# Shaping a minibinder against a formylmethanofuran dehydrogenase subunit E domain protein

The target was a bacterial formylmethanofuran dehydrogenase subunit E domain-containing protein.

Target sequence: MIEAPEIFARIYARHGHRCPMSTLGGRLGLAALAALSSPDAELTAVYHNRTCALDGIALTTGCSEENGSLKVTTEGRHVLEIFFSSGEVVEVGLSDNAMQIAGEYRYLSNELEKGWESLSDQERSEREQQKELALDRILPALWQAPDEDLLTIRVGKGAL

Starting binder sequence: RRLSPDEARRRARGMSEEELRALIREALRRQGYSGRSDRAVDNLYNVISARLAIETAAQYRRRAARASPALRRFYDIFRALLEIVADLA

Co-folded model of the target and the binder:
């Protein structure tokens, strides 16, 4: 099993468990930061879906609802917009491939949780192990995939 | 004597957060960002440490070569960092 890179380990500690969507939130934030034209620009953000990705965005960019630098909308799009004080905007979205991988884990997790309240302690433990084994396969792929496999990135400039 | 690019990347991957932040500050200075705040170092540390942990040297070279104009500044800083590491040996 490959160890999580430090930034992702910190995301999971904040999130409370390992998760594909919080991992993808980290990828969104890291890609946005790499697109900076001015490394010290002050950042604000908008994310268009309330998901676990918010923890990854916060840990990588410092933009969070708690500190007032991030707004969340209910549009349901997996798109991060980072606004720089320099006047530039970076838009980073999750690709169809990224959403397919996250959806496959969500489907598996939902199946393993069916009838949870009627399971024995041993059955619950076995299903938790199956979830952990799936994460052991899925998360390294999300850490290691190139940006172009998981993300769409657009950089805009202010008018003029 | 002087490290190869692959050796420089491996050495950078093994550095502590404190060491890597110091290298980032020097790389920023070499790229003309004198007077930059700790915010720049924080942002770049998150990106560069992650890239060092997950990218191969070949992936780095491919992505740097294909970088859009928006990413060229980032790769100039990253390259400067690796050159500093190569000279530390």
């Amino acid at each position: 099993m490959i160890e999580a890179p430090e930034i992702f380990a910190r995301i999971y500690a904040r999130h409370g468990h390992r998760c594909p969507m919080s991992t993808l939130g980290g990828r969104l934030g890291l890609a946005a930061l790499a697109a900076l034209s001015s490394p010290d620009a002050e950042l604000t953000a908008v994310y268009h879906n309330r998901t676990c990705a918010l923890d990854g965005i916060a840990l990588t960019t410092g933009c969070s609802e708690e500190n007032g630098s991030l707004k969340v909308t209910t549009e349901g799009r997996h798109v991060l917009e980072i606004f720089f004080s320099s006047g530039e905007v970076v838009e980073v979205g999750l690709s169809d491939n990224a959403m397919q991988i996250a959806g496959e884990y969500r489907y598996l997790s939902n199946e393993l949780e069916k009838g949870w309240e009627s399971l024995s302690d041993q059955e619950r433990s076995e299903r938790e192990q199956q979830k952990e084994l799936a994460l052991d396969r899925i998360l390294p792929a999300l850490w290691q995939a190139p940006d172009e496999d998981l993300l769409t990135i657009r950089v805009g400039k202010g008018a003029l | 004597r002087r490290l190869s690019p692959d050796e420089a990347r491996r050495r950078a991957r093994g550095m502590s957060e404190e060491e890597l932040r110091a290298l980032i500050r020097e790389a920023l200075r070499r790229q003309g960002y004198s007077g930059r705040s700790d915010r720049a170092v924080d942002n770049l540390y998150n990106v560069i440490s992650a890239r060092l942990a997950i990218e191969t040297a070949a992936q780095y070279r491919r992505r740097a070569a294909r970088a859009s104009p928006a990413l060229r500044r980032f790769y100039d800083i990253f390259r400067a960092l690796l050159e500093i590491v190569a000279d530390l040996a």

Every structure and every effect described here was computed by a predictive model rather than measured.

## Helix 3 and its flanking contacts

The first variant combined Arg51Pro, Ile54Thr, Ala70Pro and Asp87Glu, and it ranked far lower than the starting design, which remained the baseline. In binder helix 3, Arg51 had formed a salt bridge with target Asp147, and Ile54 had rested on target Pro5 and Trp143. Ala70, in a loop, had touched target Val155, while Asp87 in helix 5 had no lasting contact. The variant could not be placed reliably on the target. Proline lacks the backbone NH needed for helical hydrogen bonding, which made Arg51Pro a plausible but unproven cause.

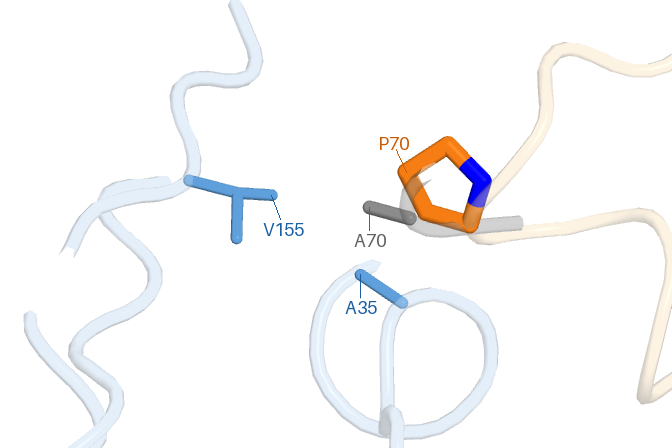
Ala70Pro near target Ala35 and Val155, with the old side chain in gray, the new one in orange and target residues in blue. The close-ups each come from a single predicted structure, whose polar contacts are dashed; only those that persist from model to model count as bonds in the text.

Glu26Ala, Ala53Ser, Ala70Arg and Leu71Gln together gave a predicted loss. Leu71, in binder helix 5, had lain against target Ala34 and Ala35, but glutamine only grazed them. Arg70 kept the contact with target Val155 and added a salt bridge to Glu88, Ser53 still met target Pro5, and position 26 stayed out of the interface. Putting a polar amide against two small nonpolar residues may have cost more than the new charge pair returned.

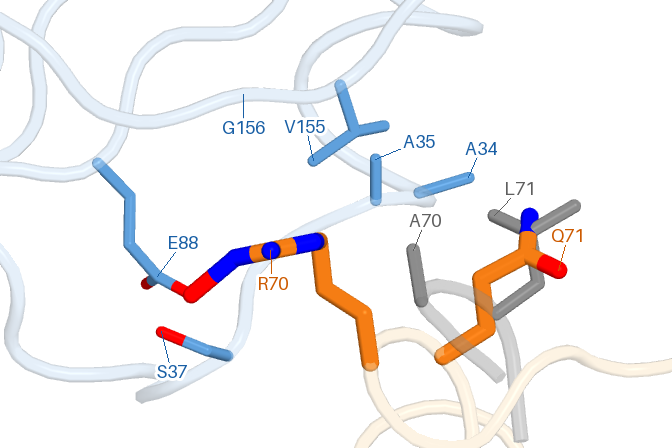
Ala70Arg and Leu71Gln with target Ala34, Ala35, Glu88 and Val155.

Leu28Met, a single mutation in binder helix 2, came out behind in the prediction. Both side chains leaned on target Pro39. Elsewhere, binder Arg36 lost its salt bridge to target Asp40, and binder Arg39 gained a hydrogen bond to the backbone of target Thr61. Branched leucine may have fitted the proline ring better than flexible methionine, although the contacts did not settle this.

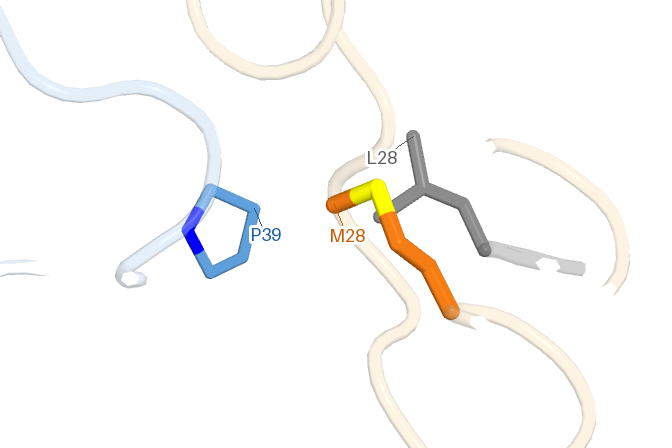
Leu28Met beside target Pro39.

A variant carrying Asn43Leu, Asn46Tyr, Val47Ile and Arg63Lys was strongly disfavored by the calculation. In the baseline, the two helix 3 asparagines had hydrogen-bonded to the target backbone, Asn43 at Pro39 and Asn46 at Thr60. Val47 had sat against target Leu30 and Leu33, and Arg63 in helix 4 had just reached target Pro146. No dependable complex emerged for the variant. Removing two amides while adding bulk along one helix face probably disrupted a close fit, but no single mutation could be blamed.

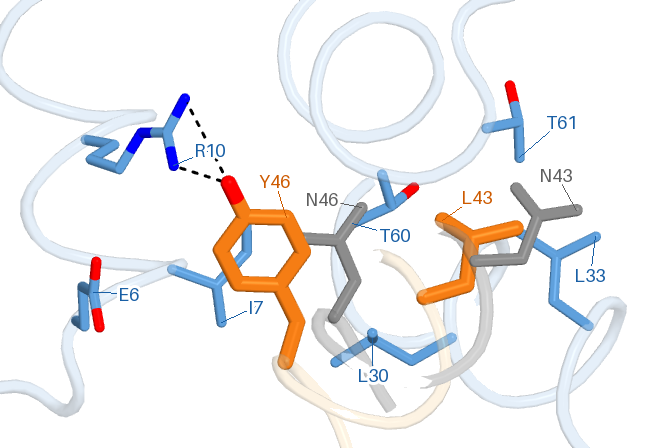
Asn46Tyr and Asn43Leu among target Ile7, Leu30, Leu33, Thr60 and Thr61.

Pairing Ala50Val with Ile54Thr in helix 3 produced a predicted gain, and both mutations entered the baseline. Ala50 had only brushed target Ile7 and Leu30, whereas valine settled against Phe8 and Leu30. Thr54 kept the contact with target Trp143 and exchanged Pro5 for Gln144. Valine's two methyl groups plausibly filled spare hydrophobic space, while threonine offered a partly polar surface to the glutamine. Their separate contributions were unknown. The gain came despite the loss of the salt bridge from binder Arg36 to target Asp40.

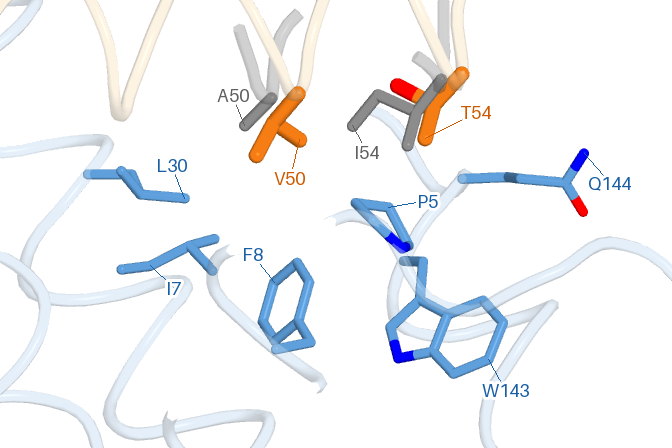
Ile54Thr and Ala50Val with target Pro5, Phe8, Leu30, Trp143 and Gln144.

## Around the target's Pro39 loop

With Ala40Asp and Phe74Val, the design ranked lower than the new baseline. Ala40 in helix 3 had touched target Pro39, but aspartate found no stable partner, perhaps because its charge was unwelcome near target Asp40. In helix 5, Val74 still met target Ala34, though with a smaller side chain. The disturbance also spread: binder Tyr33 left target Pro39, Asn46 lost its hydrogen bond to target Thr60, and Val50 parted from target Leu30. This suggested a shift in how the whole binder sat.

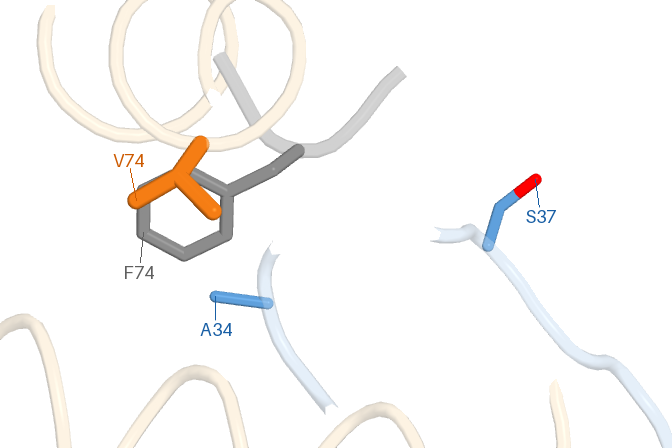
Phe74Val beside target Ala34 and Ser37.

Tyr33Phe, in the loop before binder helix 3, came out ahead in the prediction and was carried forward. Either ring lay against target Pro39, a common pairing of an aromatic face with proline. The only chemical difference was the hydroxyl, which may have been costly to shield from water at this site. The contacts did not explain the gain directly, since the one other change was the loss of the salt bridge between binder Arg51 and target Asp147.

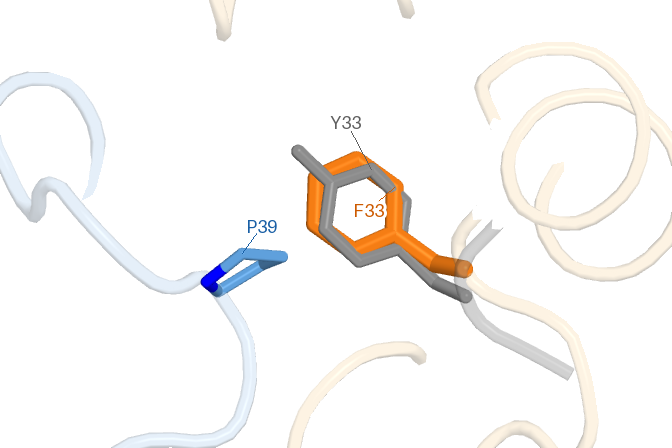
Tyr33Phe next to target Pro39.

Glu17Arg, Asn43Asp, Ala53Pro and Leu71Ile brought a large predicted loss, with no trustworthy placement of the binder. Glu17 in helix 2 had paired with target Arg10 while lying near the like-charged Glu6. Asn43 had contacted target Leu33 and the backbone of Pro39, Ala53 had touched target Pro5, and Leu71 had covered target Ala34 and Ala35. Several explanations were possible: arginine could repel target Arg10, aspartate lacks asparagine's hydrogen-bond donor, and proline could distort helix 3.

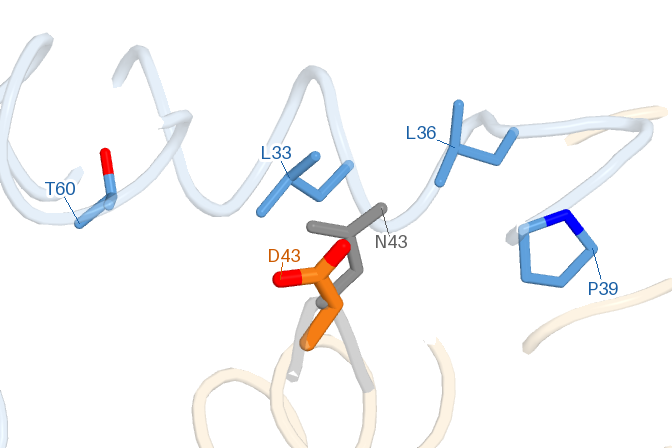
Asn43Asp with target Leu33, Leu36, Pro39 and Thr60.

## The patches at target Val155 and Trp143

Ala70Pro on its own was disfavored by the calculation. Proline touched target Val155 just as alanine had, and binder Arg51 regained its salt bridge with target Asp147. The contacts therefore offered no clear reason for the loss, and the baseline was unchanged.

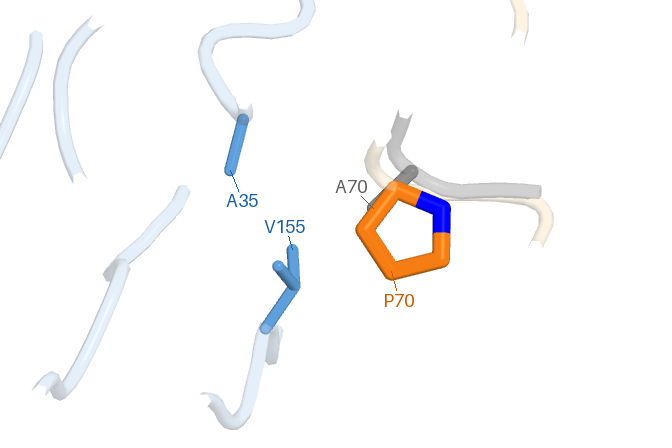
Ala70Pro beside target Ala35 and Val155.

The single mutation Thr54His fell far behind in the prediction. Threonine had fitted against target Trp143 and Gln144, but with histidine no credible bound arrangement was found. Both isoleucine and threonine had been accommodated at this helix 3 position, so the site seemed to accept compact, branched side chains more readily than a broad, polar ring.

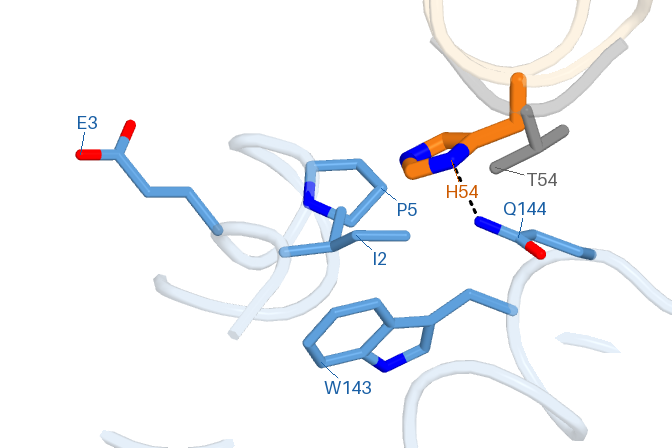
Thr54His among target Ile2, Glu3, Pro5, Trp143 and Gln144.

Phe33Tyr, Val50Ala, Thr54Val and Phe78Tyr together ranked about level with the baseline and were not kept. Tyr33 stayed on target Pro39, while Ala50 merely skimmed target Pro5, Ile7 and Leu30, where valine had pressed against Ile7, Phe8 and Leu30. Val54 retained target Trp143 and Gln144 and added Pro5. Position 78 in helix 5 made no lasting contact, and the salt bridge from binder Arg51 returned. Because this variant reversed mutations from two earlier gains without falling behind, Val54 may have compensated, but it was never tested alone.

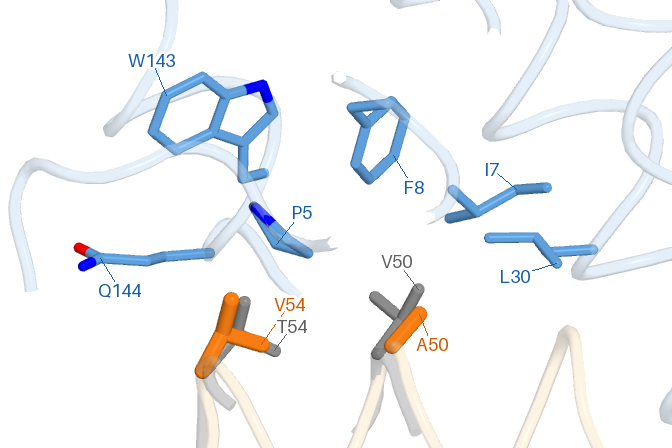
Thr54Val and Val50Ala with target Pro5, Ile7, Leu30, Trp143 and Gln144.

The combination of Arg21Lys, Arg36Ala, Leu44Met and Ala70Pro was favored by the calculation, and all four joined the baseline. Pro70 now reached target Ala35 as well as Val155. Met44 in helix 3 touched target Pro39 more lightly than leucine had, loop position 36 remained at the fringe of target Asp40, and position 21 in helix 2 stayed clear of the target.

Other helix 3 contacts rearranged as well. Binder Asn43 gained target Thr61, Asn46 gained target Ile7, and Arg51 paired again with target Asp147. Meanwhile binder Arg39 left target Asp40 and Glu42, and binder Ala40 left target Pro39. Since Ala70Pro alone had ranked lower, either its effect depended on the accompanying mutations or they outweighed its cost.

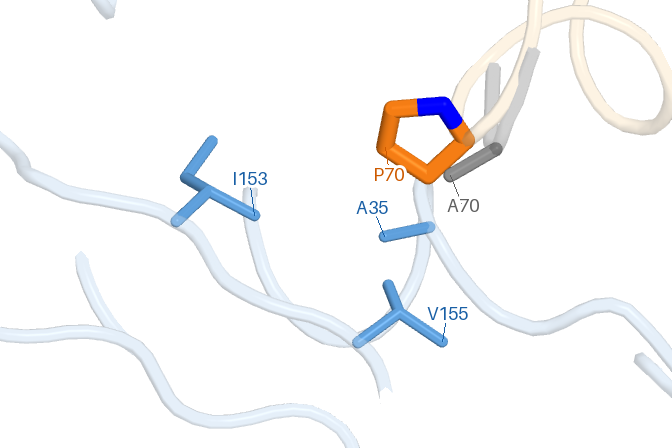
Ala70Pro with target Ala35, Ile153 and Val155.

## Helix 3 and the loop leading into it

Phe33Tyr with Val47Ala ranked far lower than this baseline. Val47 had nestled against target Leu30 and Leu33, whereas alanine scarcely reached Leu30 and Ala34. Nearby, binder Asn43 and Asn46 lost their respective contacts with target Thr61 and Ile7. Tyr33 kept target Pro39, gave up Asp40 and hydrogen-bonded to the backbone of Ser37. Tyrosine had already trailed phenylalanine in a direct comparison, but the larger loss here suggested an added cost from underfilling the hydrophobic site at position 47.

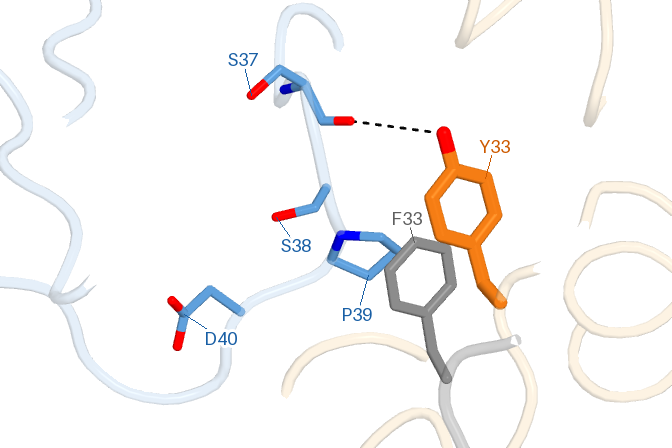
Phe33Tyr alongside target Ser37, Ser38, Pro39 and Asp40.

Arg39Phe, Ala40Val, Phe74Lys and Ile77Leu led to a large predicted loss. In helix 3, Arg39 had lain against target Gly62 and Ala40 against target Asp40. In helix 5, Phe74 had covered target Ala34 and Ile77 had met target Pro39. The variant's position on the target was too uncertain for new contacts to be read. Bulkier nonpolar groups may have crowded the target's loops, and lysine would have put a charge against a nonpolar patch.

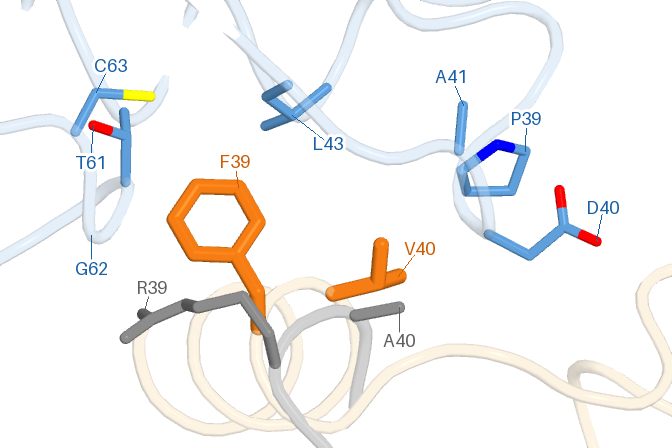
Arg39Phe and Ala40Val, overlaid on the earlier design's pose, near target Pro39, Asp40, Thr61 and Gly62.

Leu28Glu and Phe33Tyr were heavily disfavored as a pair, and the calculation found no convincing complex. Leu28 and Phe33 had both rested on target Pro39, with Phe33 also reaching Asp40. Beyond any cost of the tyrosine, glutamate probably replaced a hydrophobic contact with a negative charge close to an acidic loop.

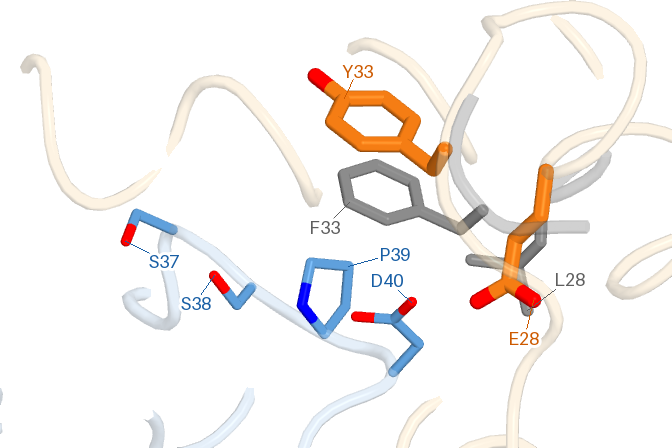
Phe33Tyr and Leu28Glu, overlaid on the earlier design's pose, near target Ser37, Ser38, Pro39 and Asp40.

Ala36Arg and Arg51Lys left the prediction essentially unchanged, so the baseline stood. Ala36 had lightly touched target Asp40, and arginine made no persistent contact there. Lys51 did not maintain the salt bridge to target Asp147. New hydrogen bonds, from the backbone of binder Ser34 to target Asp40 and from binder Tyr45 to target Glu6, may have offset this. Alternatively, the bridge contributed little, as it had come and gone in both higher- and lower-ranked variants.

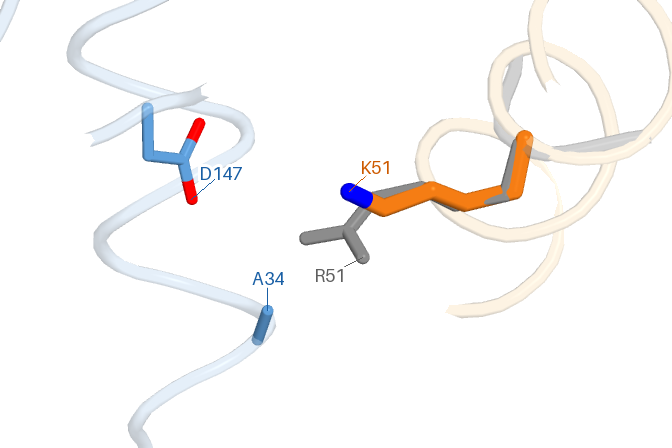
Arg51Lys with target Ala34 and Asp147.

## The interface as a whole

The best design carried Arg21Lys, Tyr33Phe, Arg36Ala, Leu44Met, Ala50Val, Ile54Thr and Ala70Pro. It came out far ahead of the start in the prediction, with a confidently modelled interface.

Final binder sequence: RRLSPDEARRRARGMSEEELKALIREALRRQGFSGASDRAVDNMYNVISVRLATETAAQYRRRAARASPPLRRFYDIFRALLEIVADLA

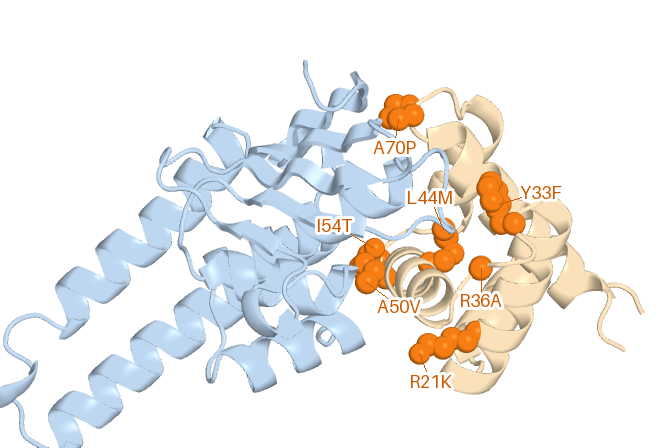
The whole final complex, with the target in pale blue, the binder in pale orange and the side chains that differ from the start as orange spheres.

The predictions favored a binder whose helix 3 laid compact side chains on the target's hydrophobic surface: Val47 on Leu30 and Leu33, Val50 on Phe8 and Leu30, and Ala53 on Pro5. Binder position 54, beside target Gln144, suited a small branched residue, either threonine or possibly valine. Every baseline kept Asn43, which ended against target Leu33 and Thr61, and Asn46, which hydrogen-bonded to the backbone of target Thr60.

Around that helix, the calculation preferred nonpolar cover, with binder Leu28, Phe33 and Ile77 on target Pro39, and binder Leu71 and Phe74 on target Ala34. Binder Pro70 met target Ala35 and Val155, but was favored only within one combination. Polar links ran from binder Glu17 to target Arg10, Arg51 to target Asp147, and Arg73 to the backbone of target Ser37, although gaining a salt bridge was no reliable sign of a predicted gain.

Among single mutations, the predictions argued against methionine at binder position 28, tyrosine rather than phenylalanine at 33, and especially histidine at 54. With less certainty, because the mutations came in groups, they also disfavored proline within helix 3, shrinking Val47, replacing the two asparagines, and placing charged or polar side chains against target Pro39 and Ala34.